# A helical minibinder against a HypC family chaperone

The target was a hydrogenase formation chaperone of the HypC/HybG/HupF family from Terasakiella pusilla, possibly a single domain of the full protein. Its binding site ran along a largely nonpolar helix, with the N-terminus and neighbouring strands at one end and the C-terminal segment alongside.

Target sequence: MCVGVPMKVVESGLFQSICEDAKGARHTIDTMLTGEQPEGTWVLTFLGAAREVLDETTAKQISDALAALEEAMTGNVQVEKYFPDLVK

Starting binder, 77 residues: SHHEVRRMHRISLRFLRRNAPDYYRRFRHLSPEDLLRAAEEAAREIRPTSTKSFLIIVIIQLIVLLLRNAIEAAANQ

Folding the sequences together gives this model.
């Protein structure tokens, strides 16, 4: 499955930016499709390129869903870890 | 266990209600097994053409894994 990954711009650049994923890892991201974005901007990245600008709420939702999906693919997932408000 | 199937069914419907209300309205009366089949079909049909549809397909795929794993575990008991 090809999936987009939310990342936060930590160092802005003209054609490429350094972006940080949810785990704190840094990636060099092509920004030609979105244009240059300021530090702190969330972007949806796909295949090394920023595809869309995200608001912080959407970036969090996608990041949590992806983390839960990744854990579920390895076996059991603790749903309450990612979505405590859905578990009762 | 059958408890875990019921739990994952409930959680899956809550995911749909929050994130994909059109799918929730279509699926809310389905059994756990029927919901699994419907979610599998939806996962093959959705094209991730926007951020919203991307989030929906990630949620649908998560639901498929939650239900499949719970139902298979219950069948093996």
């Amino acid at each position: 499955m090809c999936v987009g990954v939310p990342m936060k711009v930590v160092e802005s650049g003209l054609f490429q930016s350094i972006c940080e994923d949810a785990k704190g890892a840094r990636h060099t991201i092509d920004t030609m499709l979105t244009g240059e974005q300021p530090e702190g901007t969330w972007v949806l990245t796909f295949l090394g390129a920023a595809r869309e600008v995200l608001d912080e709420t959407t970036a969090k939702q996608i990041s949590d869903a992806l983390a839960a999906l990744e854990e579920a693919m390895t076996g059991n997932v603790q749903v309450e870890k990612y979505f405590p408000d859905l578990v009762k | 266990s059958h408890h875990e199937v019921r739990r994952m069914h409930r959680i899956s419907l809550r995911f749909l209600r929050r994130n994909a209300p059109d799918y929730y309205r279509r699926f809310r009366h389905l059994s756990p097994e029927d919901l699994l089949r419907a979610a599998e079909e939806a996962a093959r049909e959705i094209r991730p053409t926007s951020t919203k549809s991307f989030l929906i397909i990630v949620i649908i795929q998560l639901i498929v894994l939650l239900l499949r794993n719970a139902i298979e575990a219950a069948a093996n008991q």

The binder approached with two helices. Helix 4 lay along the target helix and reached the strands and N-terminus, while helix 1 faced the C-terminal segment. All structures were computer models, and the effects on binding were predicted from them rather than measured. Each variant added one mutation to the working design, meaning the best sequence up to that point, and was compared with it.

## Helix 4 and the target's N-terminus

The first variant changed F to Q at position 54, in helix 4, where the phenyl ring had rested against target V3, G4, L44 and I62. Once the mutation was made, the binder was predicted to grip the target about as tightly as the working design did. Glutamine still touched V3 and L44 and formed a hydrogen bond to the G4 backbone, which may have offset the lost ring packing. Phenylalanine stayed.

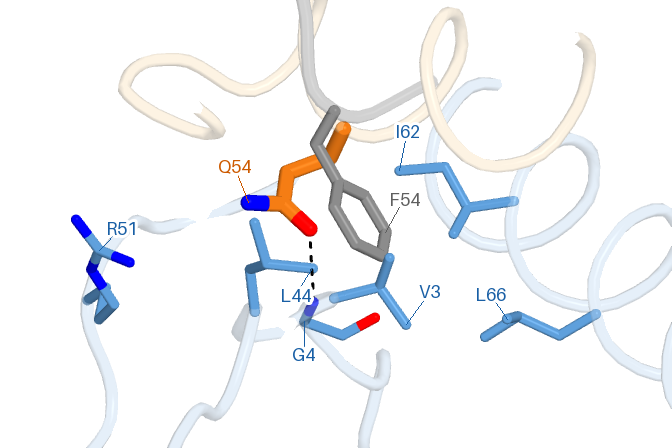
F to Q at position 54, with the old side chain in gray, the new one in orange, and target residues including V3, G4, L44 and I62 in blue. These views use one predicted model apiece and draw its polar contacts as dashes; the text follows the consensus of the predictions, so the two can differ.

## Helix 1 and the far end of helix 4

In helix 1, R to L at position 7 replaced an arginine that formed a salt bridge with target E80. The mutation greatly weakened predicted binding and was dropped. The variant could not be placed reliably on the target, so the cause could only be inferred: leucine had no charge to offer the glutamate.

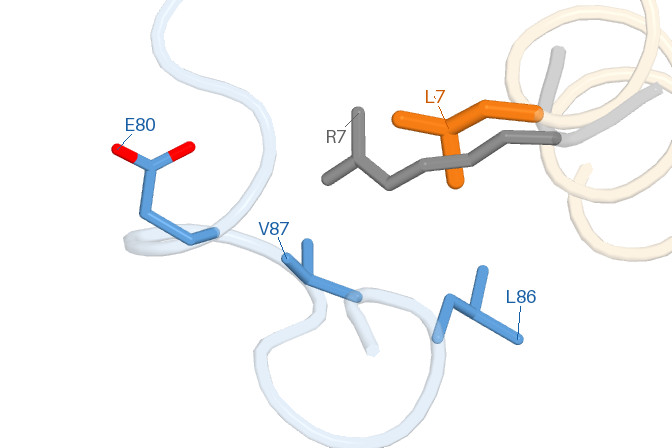
R to L at position 7, with target E80, L86 and V87.

Toward the end of helix 4, I to L at position 71 altered a residue with no persistent target contact. This variant was essentially no different from the working design in modelled binding. Leucine also stayed clear of the target, which probably left little to distinguish the two isomers. Isoleucine was retained.

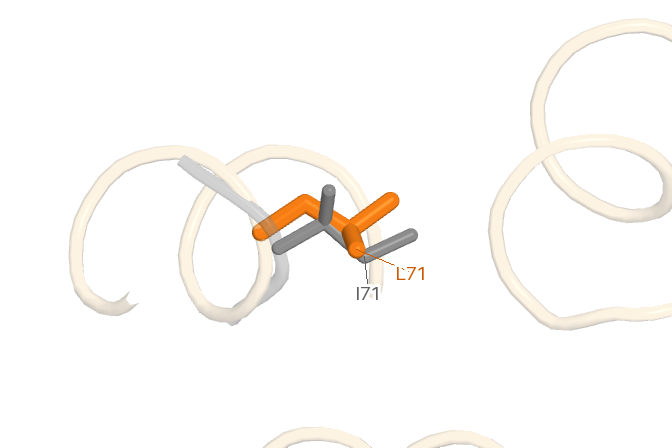
I to L at position 71, with no target residue near enough to be drawn.

Back in helix 1, M to W at position 8 enlarged a side chain that only grazed target V79. Computationally, the binder carrying tryptophan bound very unfavorably compared with the working design, and it was set aside. No dependable arrangement of the complex emerged. The rigid indole may have been too bulky for a space that flexible methionine could occupy.

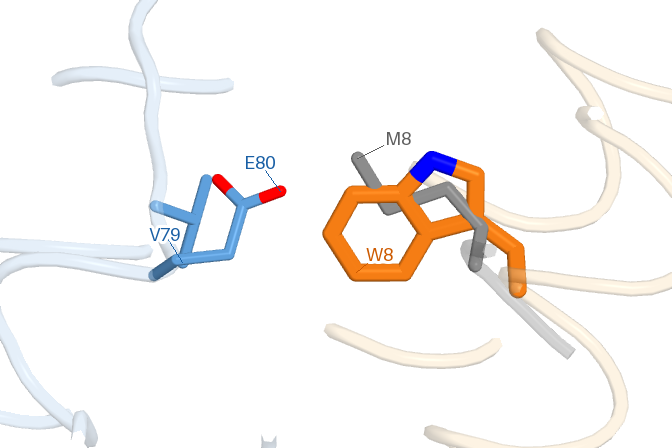
M to W at position 8, with target V79 and E80.

Farther along that helix, R to V at position 18 replaced an arginine that paired with target D85 and leaned on L86. The predicted effect, relative to the working design, was a large reduction in binding, so arginine remained. The bound geometry was uncertain, but a short, uncharged valine could not have kept the salt bridge, and its branching near the backbone may also have disfavored the helix.

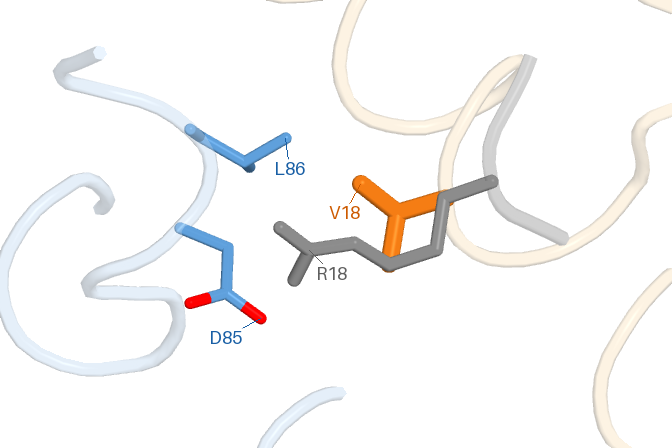
R to V at position 18, with target D85 and L86.

One turn away, F to L at position 15 exchanged a ring that lay against target F83 and L86 for an aliphatic side chain. As modelled, this was a large gain for binding, and the variant became the working design. Leucine touched the same target residues, so the contacts alone did not explain the gain. Possibly the smaller side chain fitted between the proteins with less strain.

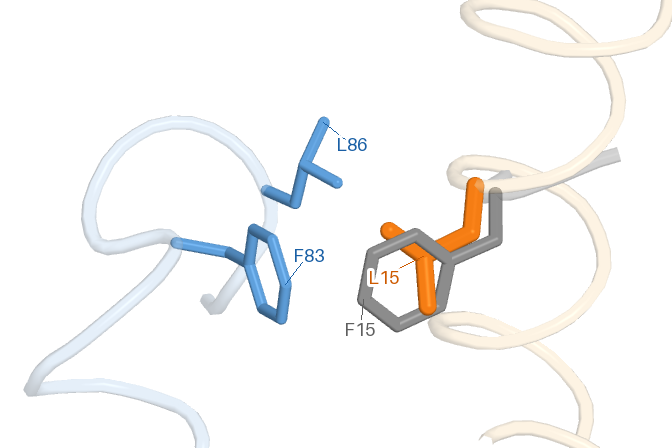
F to L at position 15, with target F83 and L86.

With binder L15 in place, the next variant changed R to F at position 14. The arginine had rested on target L86 and hydrogen-bonded to its backbone. After this mutation, the binder was expected to hold the target far more loosely than the working design did. Phenylalanine touched target D85 and L86 but could not supply the hydrogen bond. Binder L15 and R18 lost their packing against L86, and binder I11 shifted from target V87 to L86, although binder L65 gained contact with target L69. The arginine had probably helped position the target's tail for its neighbours, and it was kept.

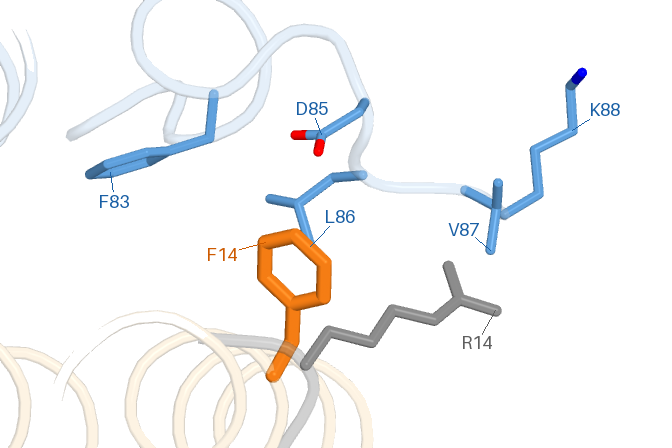
R to F at position 14, with target F83, D85, L86, V87 and K88.

## The face of helix 4 along the target helix

The mutation L to E at position 65 put a charge where leucine had met target A72 and M73. It had no appreciable effect on predicted binding and was not carried forward. Glutamate preserved those contacts and reached target L69, while binder N69 gained a hydrogen bond to the backbone of target A72. The glutamate's methylene groups may have supplied enough packing while its carboxylate remained in water.

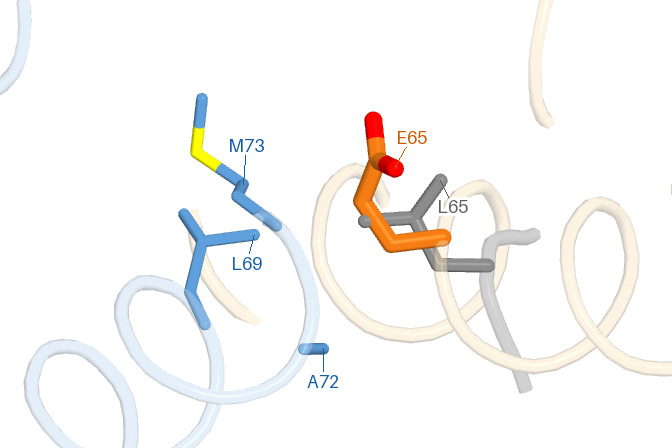
L to E at position 65, with target L69, A72 and M73.

A turn earlier, L to I at position 62 reshaped a side chain nestled among target A68, L69 and F83. This variant was predicted to be a much weaker binder than the working design, and leucine stayed. Isoleucine touched target A65 and L69 but no longer A68 or F83, and binder L55 lost contact with target Q61. Because the isomers are similarly hydrophobic, shape was the likely cause: moving the branch toward the backbone seemed to cost the reach needed here.

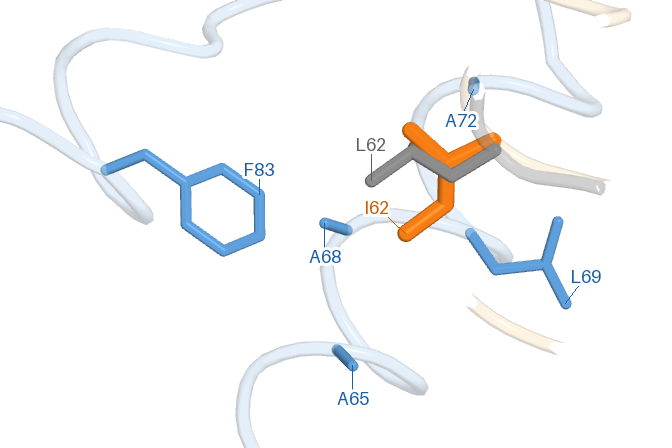
L to I at position 62, with target A65, A68, L69, A72 and F83.

## The rim of the interface

At the end of helix 1, R to L at position 18 replaced the arginine that engaged target D85 and L86. In the calculations, the binder carrying leucine bound unfavorably compared with the working design and was not kept. Leucine made only glancing contact with L86, the salt bridge was gone, and binder I11 lost target V87. Since leucine suits helices well, this result and the valine result together suggested that arginine's charge and reach mattered.

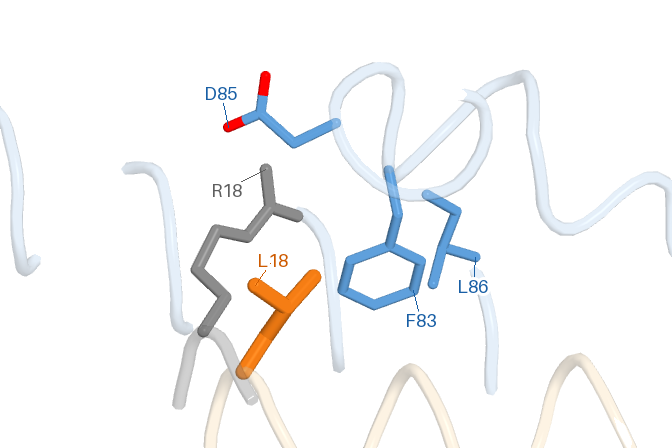
R to L at position 18, with target F83, D85 and L86.

In helix 4, I to E at position 59 changed a residue that just brushed target A65. What this did to computed binding, relative to the working design, was reduce it, so isoleucine remained. Glutamate brushed A65 in the same way, leaving no explanation in the contacts. A charge may have been costly in partly sheltered surroundings, or isoleucine may have supported the binder's own fold.

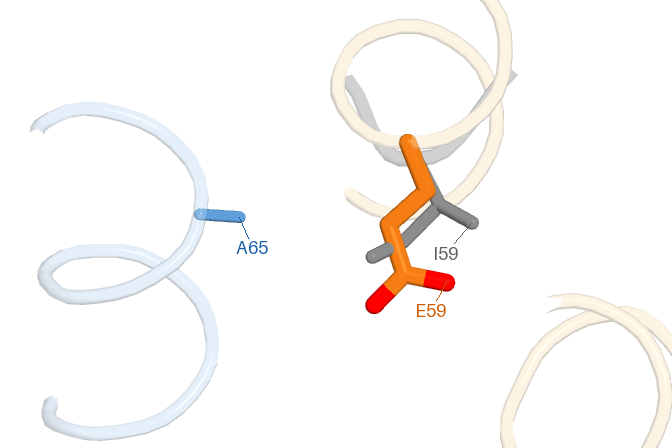
I to E at position 59, with target A65.

The mutation N to A at position 19 trimmed a helix 1 side chain that lightly touched target Q61. By prediction, it made no real difference to binding. Alanine had no lasting target contact, suggesting that the asparagine's light touch had contributed little. The working design was unchanged.

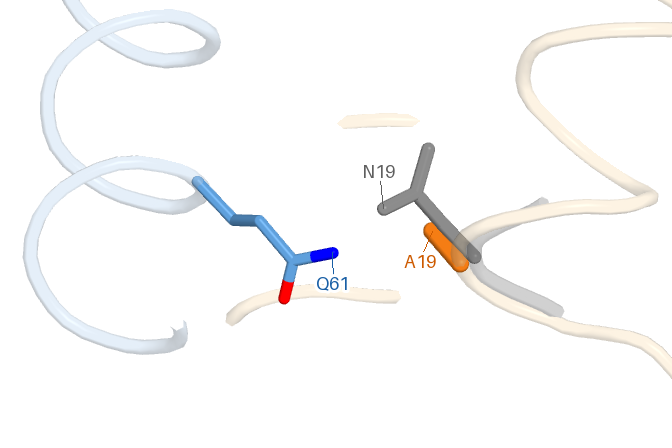
N to A at position 19, with target Q61.

## The target's strands and N-terminal loop

In helix 4, F to Y at position 54 added a hydroxyl to the ring that sat against target V3, G4, L44 and I62. With this mutation made, the binder was predicted to grip the target more tightly than the working design did, and tyrosine was carried forward. It packed against G4, L44, F46 and I62, giving up V3, and hydrogen-bonded to the G4 backbone. Glutamine had also bonded to that backbone without a net gain, so the advantage probably lay in combining the bond with aromatic packing.

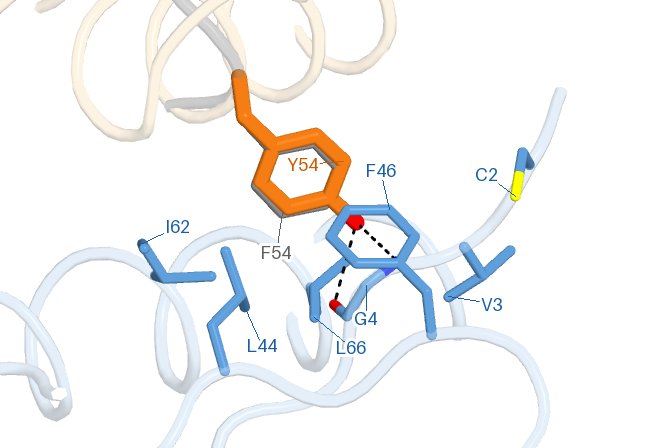
F to Y at position 54, with target residues including V3, G4, L44, F46 and I62.

One turn along, I to Y at position 57 replaced a residue that had no consistent contact with the target. The mutation improved modelled binding and joined the working design. Tyrosine lay against target M1. The longer side chain probably bridged a gap that isoleucine could not, offering the kind of aromatic face against which methionine often packs well.

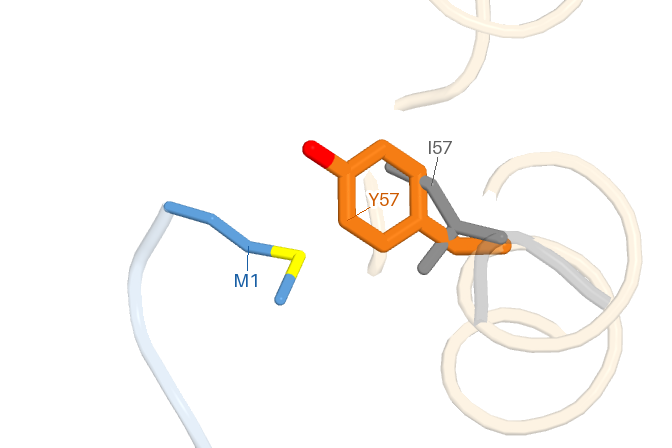
I to Y at position 57, with target M1.

## The surface around target F83 and A72

In helix 1, N to Y at position 19 placed a ring where asparagine had skimmed target Q61. The variant was about equal to the working design in predicted binding and was not adopted. Tyrosine did pack against target Q61 and F83, but the added contact brought no evident benefit. Together with the alanine result, this suggested a peripheral position that tolerated both small and large residues.

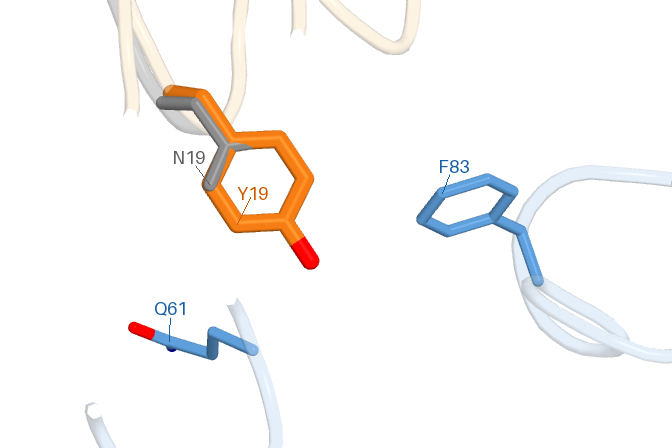
N to Y at position 19, with target Q61 and F83.

The mutation L to K at position 15 introduced a charge where leucine had covered target F83 and L86. Computationally, the binder carrying lysine bound far less favorably than the working design, and leucine was retained. Lysine made no sustained target contact. Binder M8 also lost its packing against target V79, binder R14 its hydrogen bond to the L86 backbone, and binder R18 its packing against L86. The nonpolar patch probably could not accommodate the charge, which unsettled the neighbouring helix 1 contacts.

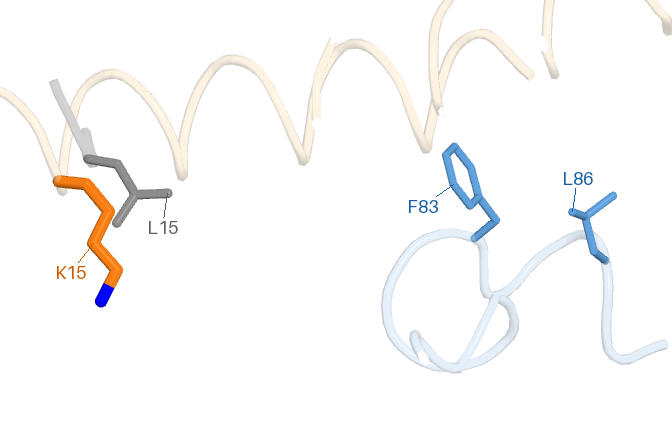
L to K at position 15, with target F83 and L86.

In helix 4, L to Q at position 65 replaced a leucine that now touched target L69, A72 and M73. The expected effect on binding, relative to the working design, was essentially nil, and leucine stayed. Glutamine kept A72 and M73 but not L69. As with glutamate, the hydrocarbon portion of a long polar side chain appeared sufficient.

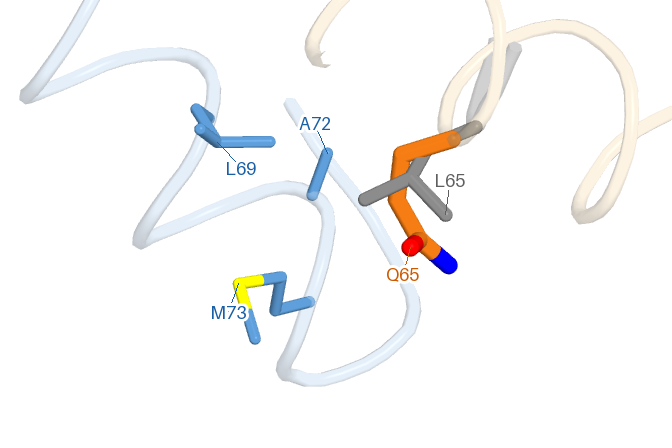
L to Q at position 65, with target L69, A72 and M73.

## The interface as a whole

The best design carried F to L at position 15, F to Y at position 54 and I to Y at position 57. It was predicted to bind far better than the starting binder, and its interface was modelled with confidence.

Final binder: SHHEVRRMHRISLRLLRRNAPDYYRRFRHLSPEDLLRAAEEAAREIRPTSTKSYLIYVIIQLIVLLLRNAIEAAANQ

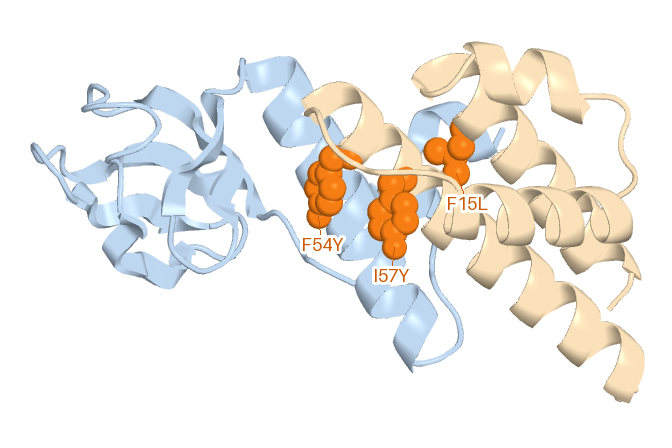
The final complex, with the target in pale blue, the binder in pale orange and the side chains that differ from the start as orange spheres.

On helix 1, the predictions favored a nonpolar centre flanked by arginines. Leucine at position 15 suited target F83 and L86 much better than phenylalanine or lysine did. Binder R7 and R18 paired with target E80 and D85, binder R14 bonded to the backbone of the target's tail, and every hydrophobic replacement tried for these arginines lowered predicted binding.

On helix 4, they favored tyrosine at position 54 for ring packing plus a hydrogen bond to target G4, tyrosine at 57 to reach target M1, and leucine at 62 to span target A68, L69 and F83. Binder T51, L55, V58, Q61, L66 and N69, like I11 in helix 1, also made contacts, but their preferences were not tested.

Binder positions 19, 65 and 71 tolerated the alternatives tried. The predictions argued against tryptophan at 8, lysine at 15, glutamate at 59 and isoleucine at 62. Overall, they favored nonpolar side chains of the proper shape in the middle of the site, with salt bridges and backbone hydrogen bonds securing its edges.